The binder covers a face of β-strands on N-acetylglutamate synthase from a Saprospiraceae bacterium, where aromatic and aliphatic side chains lie among histidines and lysines. All structures here are computed, and every judgment of binding comes from a prediction, with no measurement behind it.

Target sequence: MEPIDYHGKIFRSVTNDGPGDVDGETRFFYHQKDHYLWGHYAGGQIQAGVLIGVVEKDSSLKFNYCHYDQRGYKKSGVCHSVPVLKSGRLTMHEEWEWTDGVTGKGTSVLEEIK

Starting binder, a 94-residue minibinder: MSKKERFEQVLKLIKDQFKNQFSNGMDEEDLKELDEIFKEIYEEYYDEIDDDMDEEEFDKKMEKVMEELFKEILKVIDKVKRKKMKKKKKKKKK

Predicted starting complex, target first:
């Protein structure tokens, strides 16, 4: 698979399994320089969120995330996100785990919308 | 929540998250430099954000904010790496 440049990509959530805050209204805005990945997200139950991490040589992502929910509670976690390219459609298959503010882990699928 | 408030929250979250993830290699001067970067970005963009702009306009503005912010943050990371290399060279000479 060719390396993926995440800079300027926007994602939405397609599926979620587990005790997460993300829904189909949440939008994720990714940026990249070299192997550094960062971004922000919001929508649905999320007032404002950020993620910071790295892009691995196989284009998978490892990042920490943190957001405020609509009640103002701050929550954070870690995510390992694996890209799948099929017919020009990029999806990210994620395993996430809360590390602060709440407990639990789960999976999700995001899809690129631009 | 207003778009100015969302902008402020994003900046605060990034600063806190970055300090949590990368603080082990930073002294107080490095942390102060980070605070100054966030202050400069805040001052540069706060008045450019209009609570009445639509979501697409806000998203484009935030994309620019994130690019400029991380351009400056990566310079701090590079400085920290150079400081560590200088300390390693001094230890080898002793």
């Amino acid at each position: 698979m060719e390396p993926i440049d995440y800079h300027g990509k926007i994602f939405r959530s397609v599926t979620n399994d587990g005790p997460g805050d993300v829904d189909g209204e949440t939008r994720f805005f990714y940026h990249q320089k070299d192997h550094y990945l960062w971004g922000h997200y919001a929508g649905g139950q999320i007032q404002a969120g950020v993620l910071i991490g790295v892009v691995e040589k196989d284009s998978s992502l490892k990042f920490n995330y943190c957001h405020y929910d609509q009640r103002g509670y701050k929550k954070s976690g870690v995510c390992h996100s694996v890209p799948v390219l099929k017919s020009g459609r990029l999806t990210m298959h994620e395993e996430w785990e809360w590390t602060d503010g709440v407990t639990g882990k789960g999976t999700s699928v995001l899809e690129e919308i631009k | 929540m207003s778009k100015k408030e969302r902008f402020e929250q994003v900046l605060k979250l990034i600063k806190d998250q970055f300090k949590n993830q990368f603080s082990n290699g930073m002294d107080e001067e490095d942390l102060k430099e980070l605070d100054e970067i966030f202050k400069e970005i805040y001052e540069e963009y706060y008045d450019e954000i209009d609570d009445d702009m639509d979501e697409e306009e806000f998203d484009k503005k935030m994309e620019k904010v994130m690019e400029e912010l991380f351009k400056e943050i990566l310079k701090v990371i590079d400085k920290v790496k150079r400081k560590k290399m200088k300390k390693k060279k001094k230890k080898k000479k002793k």

The binder's first helix lies along target Q47 to I52 and reaches N64, C66, Y68 and K74. Its third helix covers target F29, H31, K33, Y36, W38 and H40. Replacements are always in the binder, and each variant is compared with its parent, the best design up to that point.

Q: Is M66L+E67L likely to improve, impair or maintain binding?

A: It likely impairs it, and the parent stays. In the parent's third helix, M66 rests against target H31, W38, G39 and H40, with a backbone hydrogen bond to W38, while E67 touches target H7. The variant cannot be placed reliably on the target, so its contacts are unknown, and neither leucine can be blamed alone.

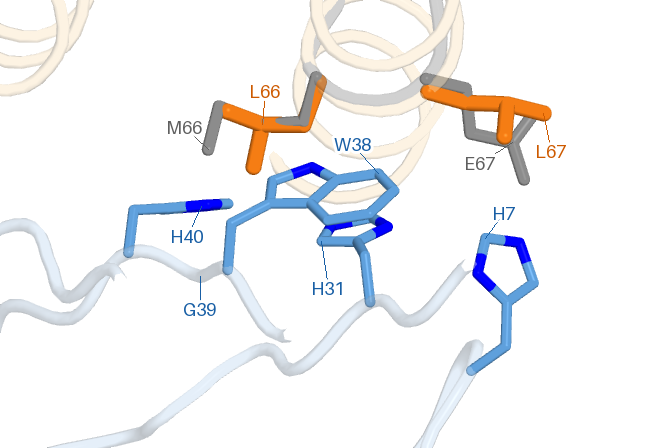
M66L+E67L laid onto the parent's pose near target H7, H31, W38 and H40, with old side chains gray, new ones orange and target residues blue. These views use one predicted model apiece and draw its polar contacts as dashes; some don't hold up in repeat predictions, and the text doesn't count them.

Q: What's the verdict on E63N?

A: Favorable: binding is predicted to be stronger, and E63N is carried forward. On the third helix, glutamate only leans on target H31, whereas asparagine also hydrogen-bonds to it. The shorter, neutral amide probably meets the histidine at a better distance. Binder I14 also gains contact with target I52, and binder M62 with target H40.

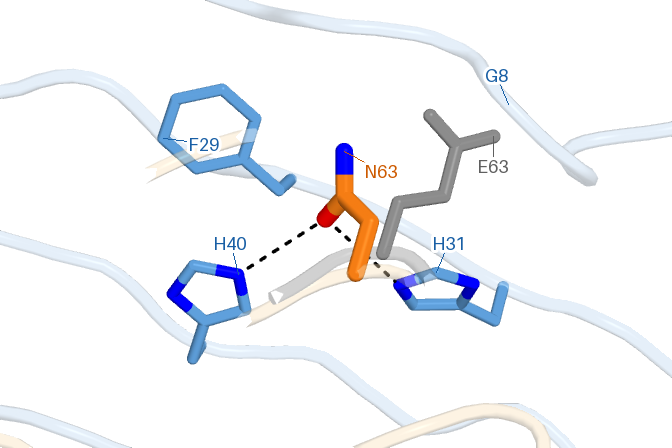
E63N beside target F29, H31 and H40.

Q: Does V10K affect how the binder binds the target?

A: It seems to: predicted binding weakens sharply, so valine stays. V10, on the first helix, only grazes target A48 and V50. Lysine brushes a wider area, out to target H40 and A42, without settling, and binder I14, M62 and M66 each lose a contact. A long, charged side chain probably disturbs this largely nonpolar spot.

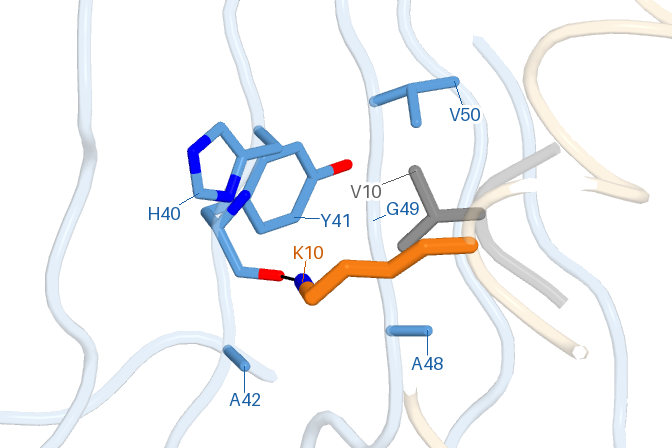
V10K among target H40, A42, A48 and V50.

Q: Does M66H compromise binding?

A: Yes, severely, according to the prediction, and it is dropped. No dependable binding arrangement emerges. A rigid, polar ring may be unable to follow the surface over target W38 and G39 as flexible methionine does.

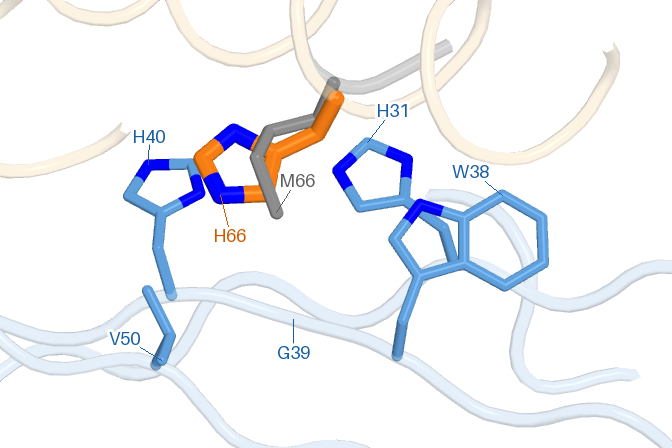
M66H with target H31, W38, G39 and H40.

Q: Would L13V+E67R improve, impair or maintain binding?

A: It likely impairs it greatly, and neither replacement is kept. In the parent, L13 on the first helix nestles against target A48, V50, C66 and Y68, and E67 hydrogen-bonds to target H7. The variant's position on the target is uncertain. Valine shortens a nonpolar contact and arginine reverses a charge, so either could be responsible.

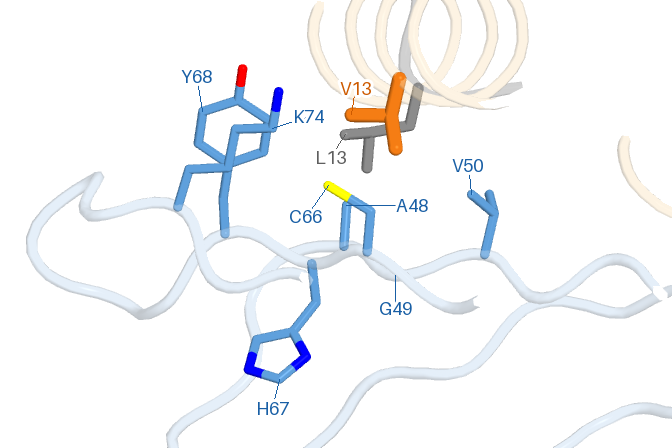
L13V near target A48, V50, C66 and Y68.

Q: What's the binding verdict on L13R?

A: Unfavorable: weaker binding is expected, and leucine stays. The binder docks differently, with R13 away from leucine's patch and lying against target W38 and K33, close to the lysine's positive charge. The shift suggests that the original nonpolar patch accommodates arginine poorly.

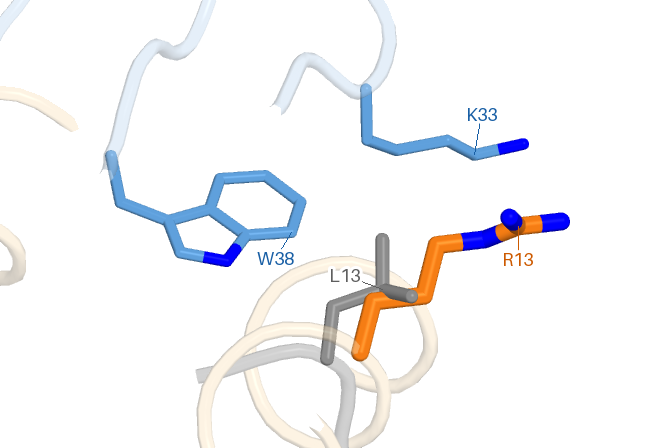
L13R by target K33 and W38, with the parent laid onto the variant's pose.

Q: Does Q17L+E67D make a difference to binding?

A: It seems to: modelled binding improves, and both replacements join the parent. On the first helix, Q17 touches target I52 and N64, and leucine extends this to V50, L51 and Y65. D67 hydrogen-bonds to target H31, where E67 reached H7, and binder Q21 gains a hydrogen bond to target N64. Broader nonpolar packing and the new polar contacts could each help, but their shares cannot be separated.

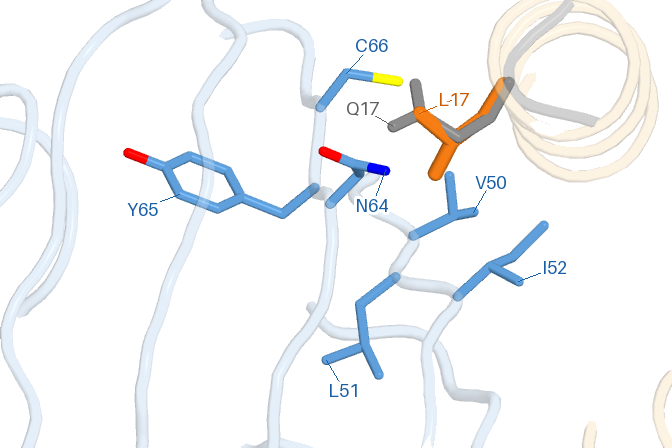
Q17L against target V50, L51, I52, N64 and Y65.

Q: Is binding compromised by M66Y?

A: Yes, it is predicted to be much weaker, so methionine remains. Tyrosine still touches target W38 and H40 but gives up H31, G39 and the backbone hydrogen bond. Binder Q9, L13 and D59 also lose contacts, with target A48, C66 and F29 respectively. The bulky ring may keep both helices from seating closely.

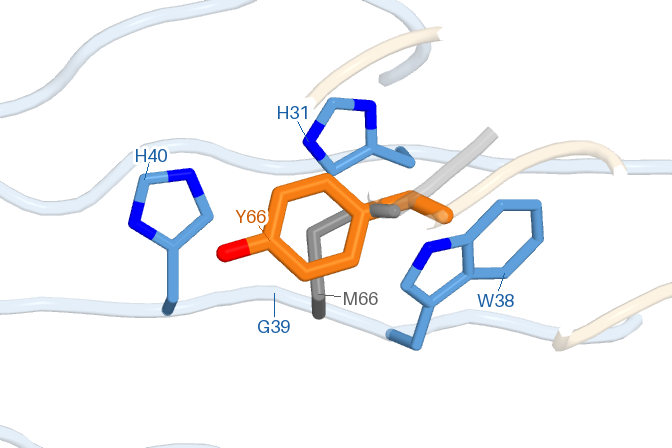
M66Y beside target H31, W38, G39 and H40.

Q: Should K71D improve, impair or maintain binding?

A: It likely maintains it, and the parent is unchanged. K71, on the third helix, has no lasting contact with the target, while aspartate forms a salt bridge with target K33. Charge pairs exposed to water often add little, which may be the case here.

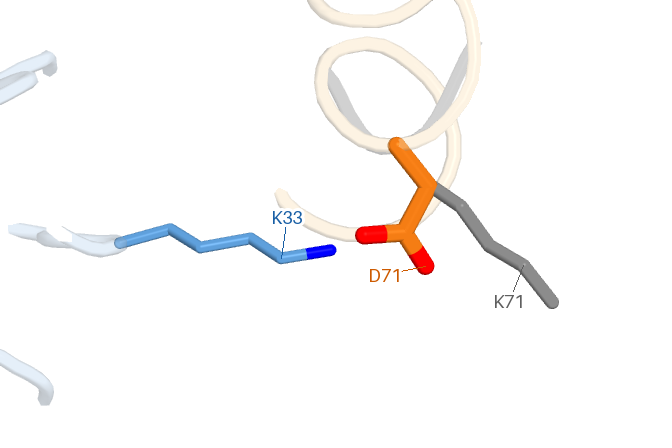
K71D and target K33.

Q: What's the verdict on F18L?

A: Favorable: the prediction is for stronger binding, and F18L is kept. On the first helix, phenylalanine only skims target I52, while leucine sits against it. The smaller side chain seems to fit better. The gain comes despite the loss of hydrogen bonds from binder Q21 to target N64 and from binder N63 to target H40.

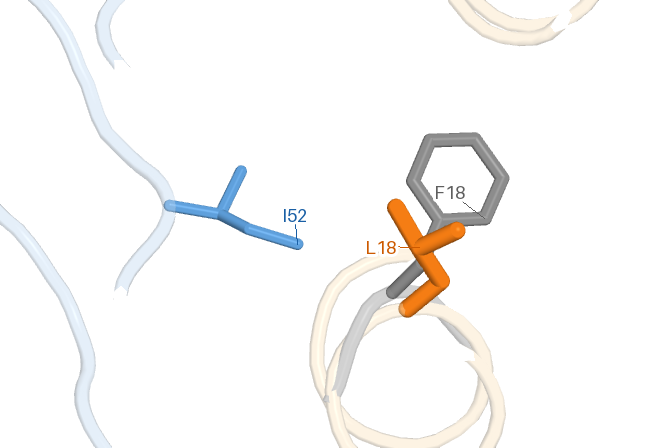
F18L next to target I52.

Q: Does L13Q+F70S affect binding?

A: It seems to: predicted binding falls steeply, and both are discarded. In the parent, L13 covers its patch around target V50 and Y68, and F70 on the third helix lies against target W38 and I52. The variant finds no reliable placement. Both helices trade a nonpolar contact residue for a polar one, a plausible cause, though the individual effects are unknown.

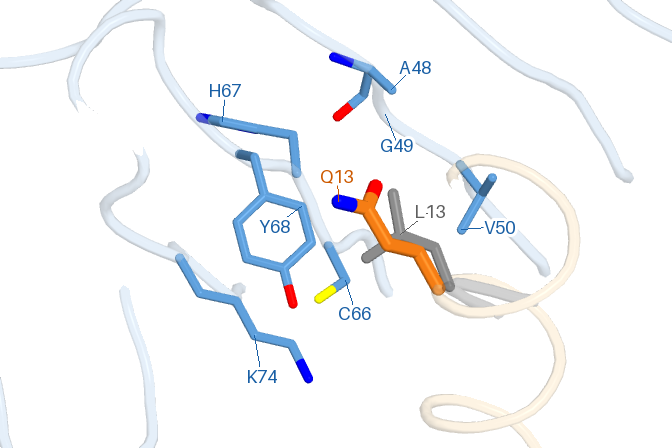
L13Q laid onto the parent's pose near target A48, V50, C66 and Y68.

Q: Does E36K compromise binding?

A: No, binding is expected to stay about the same, and the parent stands. Binder position 36 is on the second helix, where neither side chain keeps contact with the target. That probably explains why reversing the charge matters so little.

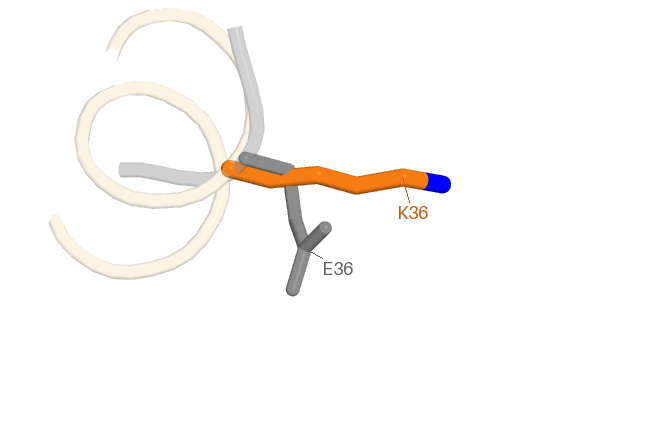
E36K, with no target residue close enough to be drawn.

Q: Is F70T likely to improve, impair or maintain binding?

A: It likely impairs it badly, so phenylalanine stays. Threonine touches target W38 and even hydrogen-bonds to it, but no longer reaches target I52. Binder Q9 loses its hydrogen bond to target Q47, and binder Q21 and I77 lose contact with target N64 and Y36 respectively. A small polar group apparently cannot substitute for a ring that spans W38 and I52.

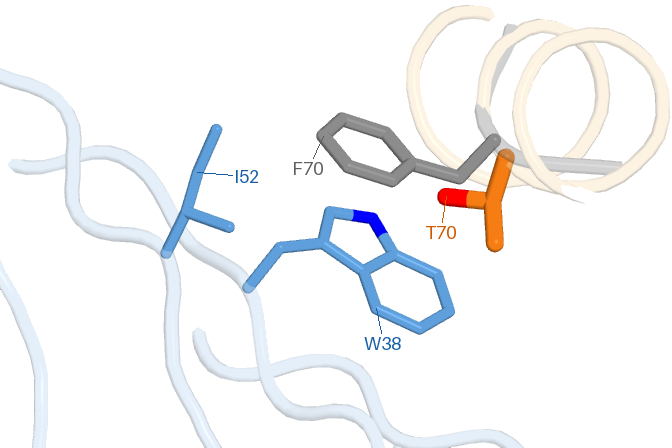
F70T with target W38 and I52.

Q: What's the binding verdict on L74F+D78W?

A: Unfavorable: computed binding is weaker, and neither is adopted. Late in the third helix, F74 touches the same target residues as L74, namely K33, Y36 and W38. Tryptophan gives up D78's hydrogen bond to target Y36 without finding a stable contact, and binder I77 loses Y36 too. The loosened hold on that tyrosine may be the cause, but either replacement could contribute.

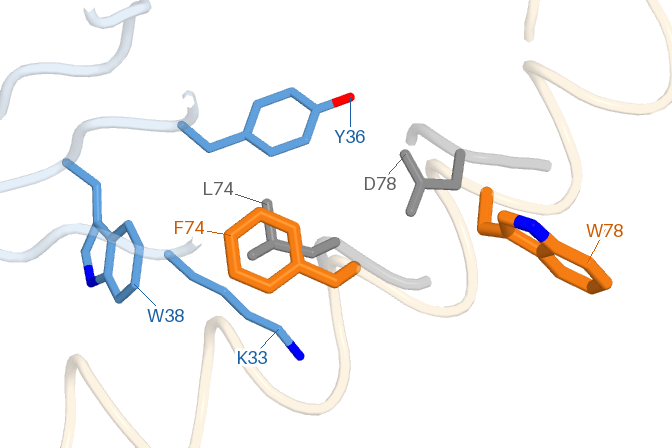
L74F+D78W near target K33, Y36 and W38.

Q: Does M1S+Q21H affect how the binder binds the target?

A: It seems to: predicted binding improves, and both are carried forward. At the binder's N-terminus, serine keeps methionine's contact with target Q47 and adds a hydrogen bond. On the first helix, H21 still touches target N64 but lacks glutamine's hydrogen bond to the backbone of target I52. Binder V10, F22 and M62 gain packing on target V50, I52 and H40 respectively. This suggests closer seating overall, which cannot be credited to one replacement.

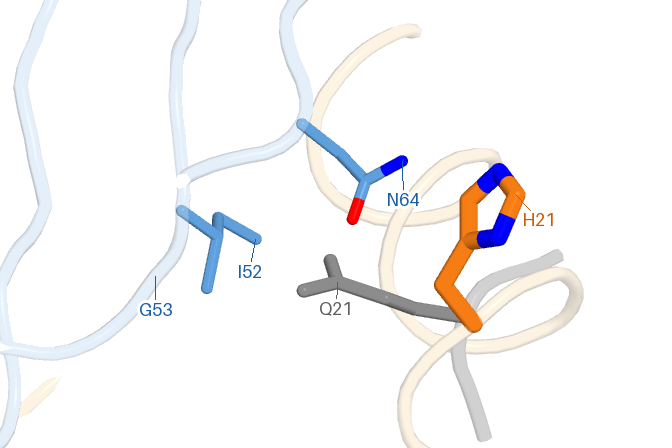
Q21H beside target I52, G53 and N64.

Q: Does D59N compromise binding?

A: No, binding is predicted to be intact but no better, so aspartate stays. On the third helix, both side chains touch target F29. Asparagine adds a hydrogen bond to target H40 while binder M66 loses contact with that histidine, and the changes may cancel.

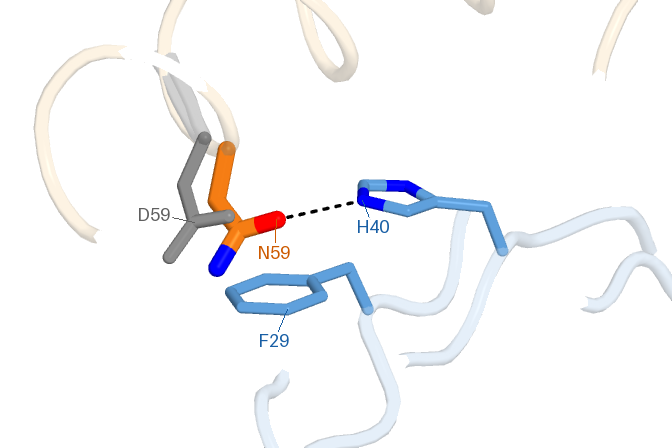
D59N with target F29 and H40.

Q: Would V10I improve, impair or maintain binding?

A: It likely maintains it, and valine is retained. Both side chains rest on target V50. Unlike lysine, isoleucine preserves the position's nonpolar character, but its extra carbon finds no new partner.

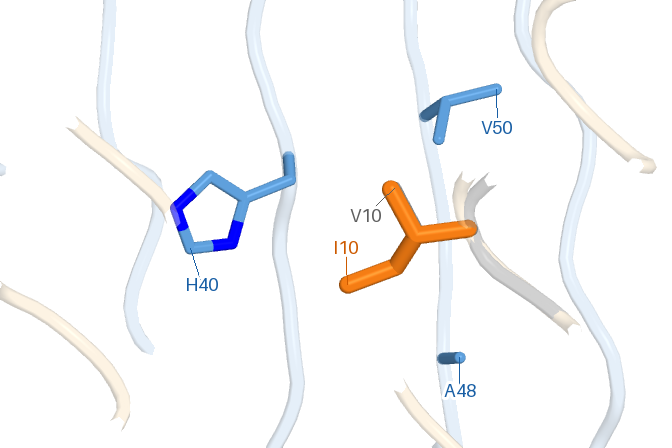
V10I near target H40, A48 and V50.

Q: What's the verdict on I77M?

A: Indifferent: no real change is predicted, and isoleucine stays. Near the end of the third helix, either residue lies against target Y36, so both seem to provide enough nonpolar surface for the ring.

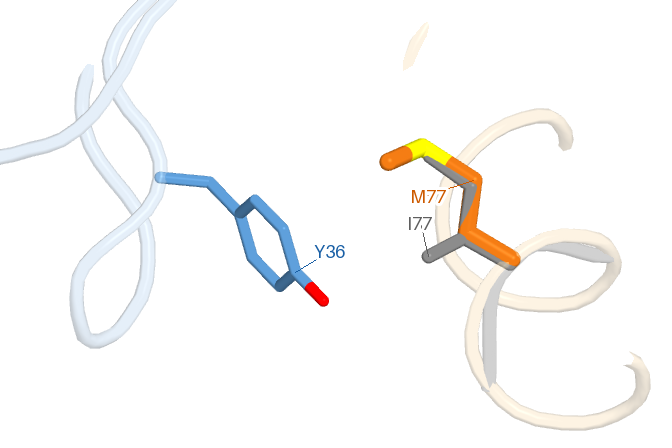
I77M against target Y36.

The best design overall carries M1S+Q17L+F18L+Q21H+E63N+E67D. It is predicted to bind far better than the starting binder, and its interface is modelled with confidence.

Final binder: SSKKERFEQVLKLIKDLLKNHFSNGMDEEDLKELDEIFKEIYEEYYDEIDDDMDEEEFDKKMNKVMDELFKEILKVIDKVKRKKMKKKKKKKKK

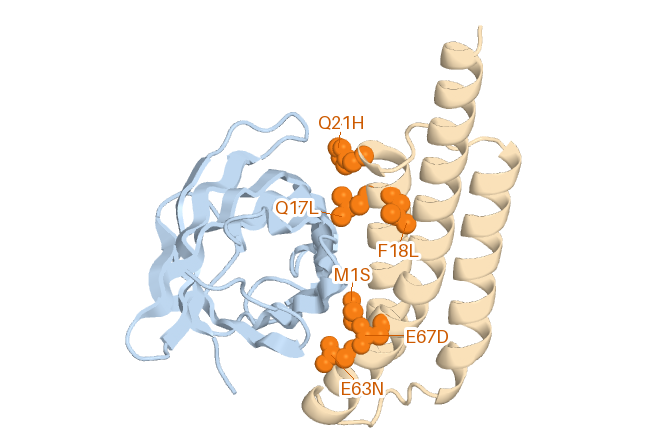
The final complex, with the target pale blue, the binder pale orange and side chains that differ from the start as orange spheres.

Q: What does this target want from a binder?

A: The predictions favor a close-fitting nonpolar core shared by two helices. On the binder's third helix, that means flexible methionine at 66 over target W38 and G39, and phenylalanine at 70 spanning target W38 and I52. On the first, they favor leucine at 13 against target A48, V50, C66 and Y68, leucine at 18 on target I52, and valine or isoleucine at 10. L17 extends this packing, though it was only tested together with D67.

Around the core, the predictions favor short polar side chains, most clearly binder N63 at target H31. Binder D67 at the same histidine, S1 at target Q47 and H21 at target N64 each have support only as part of a pair. Binder positions 36, 59, 71 and 77 tolerate the replacements tried.

The choices to avoid in the binder are long, positively charged side chains at 10 or 13, histidine or tyrosine at 66, a small polar residue at 70, and the pairing of F74 with W78. An added hydrogen bond or salt bridge does not guarantee a predicted gain, especially when core packing is given up for it.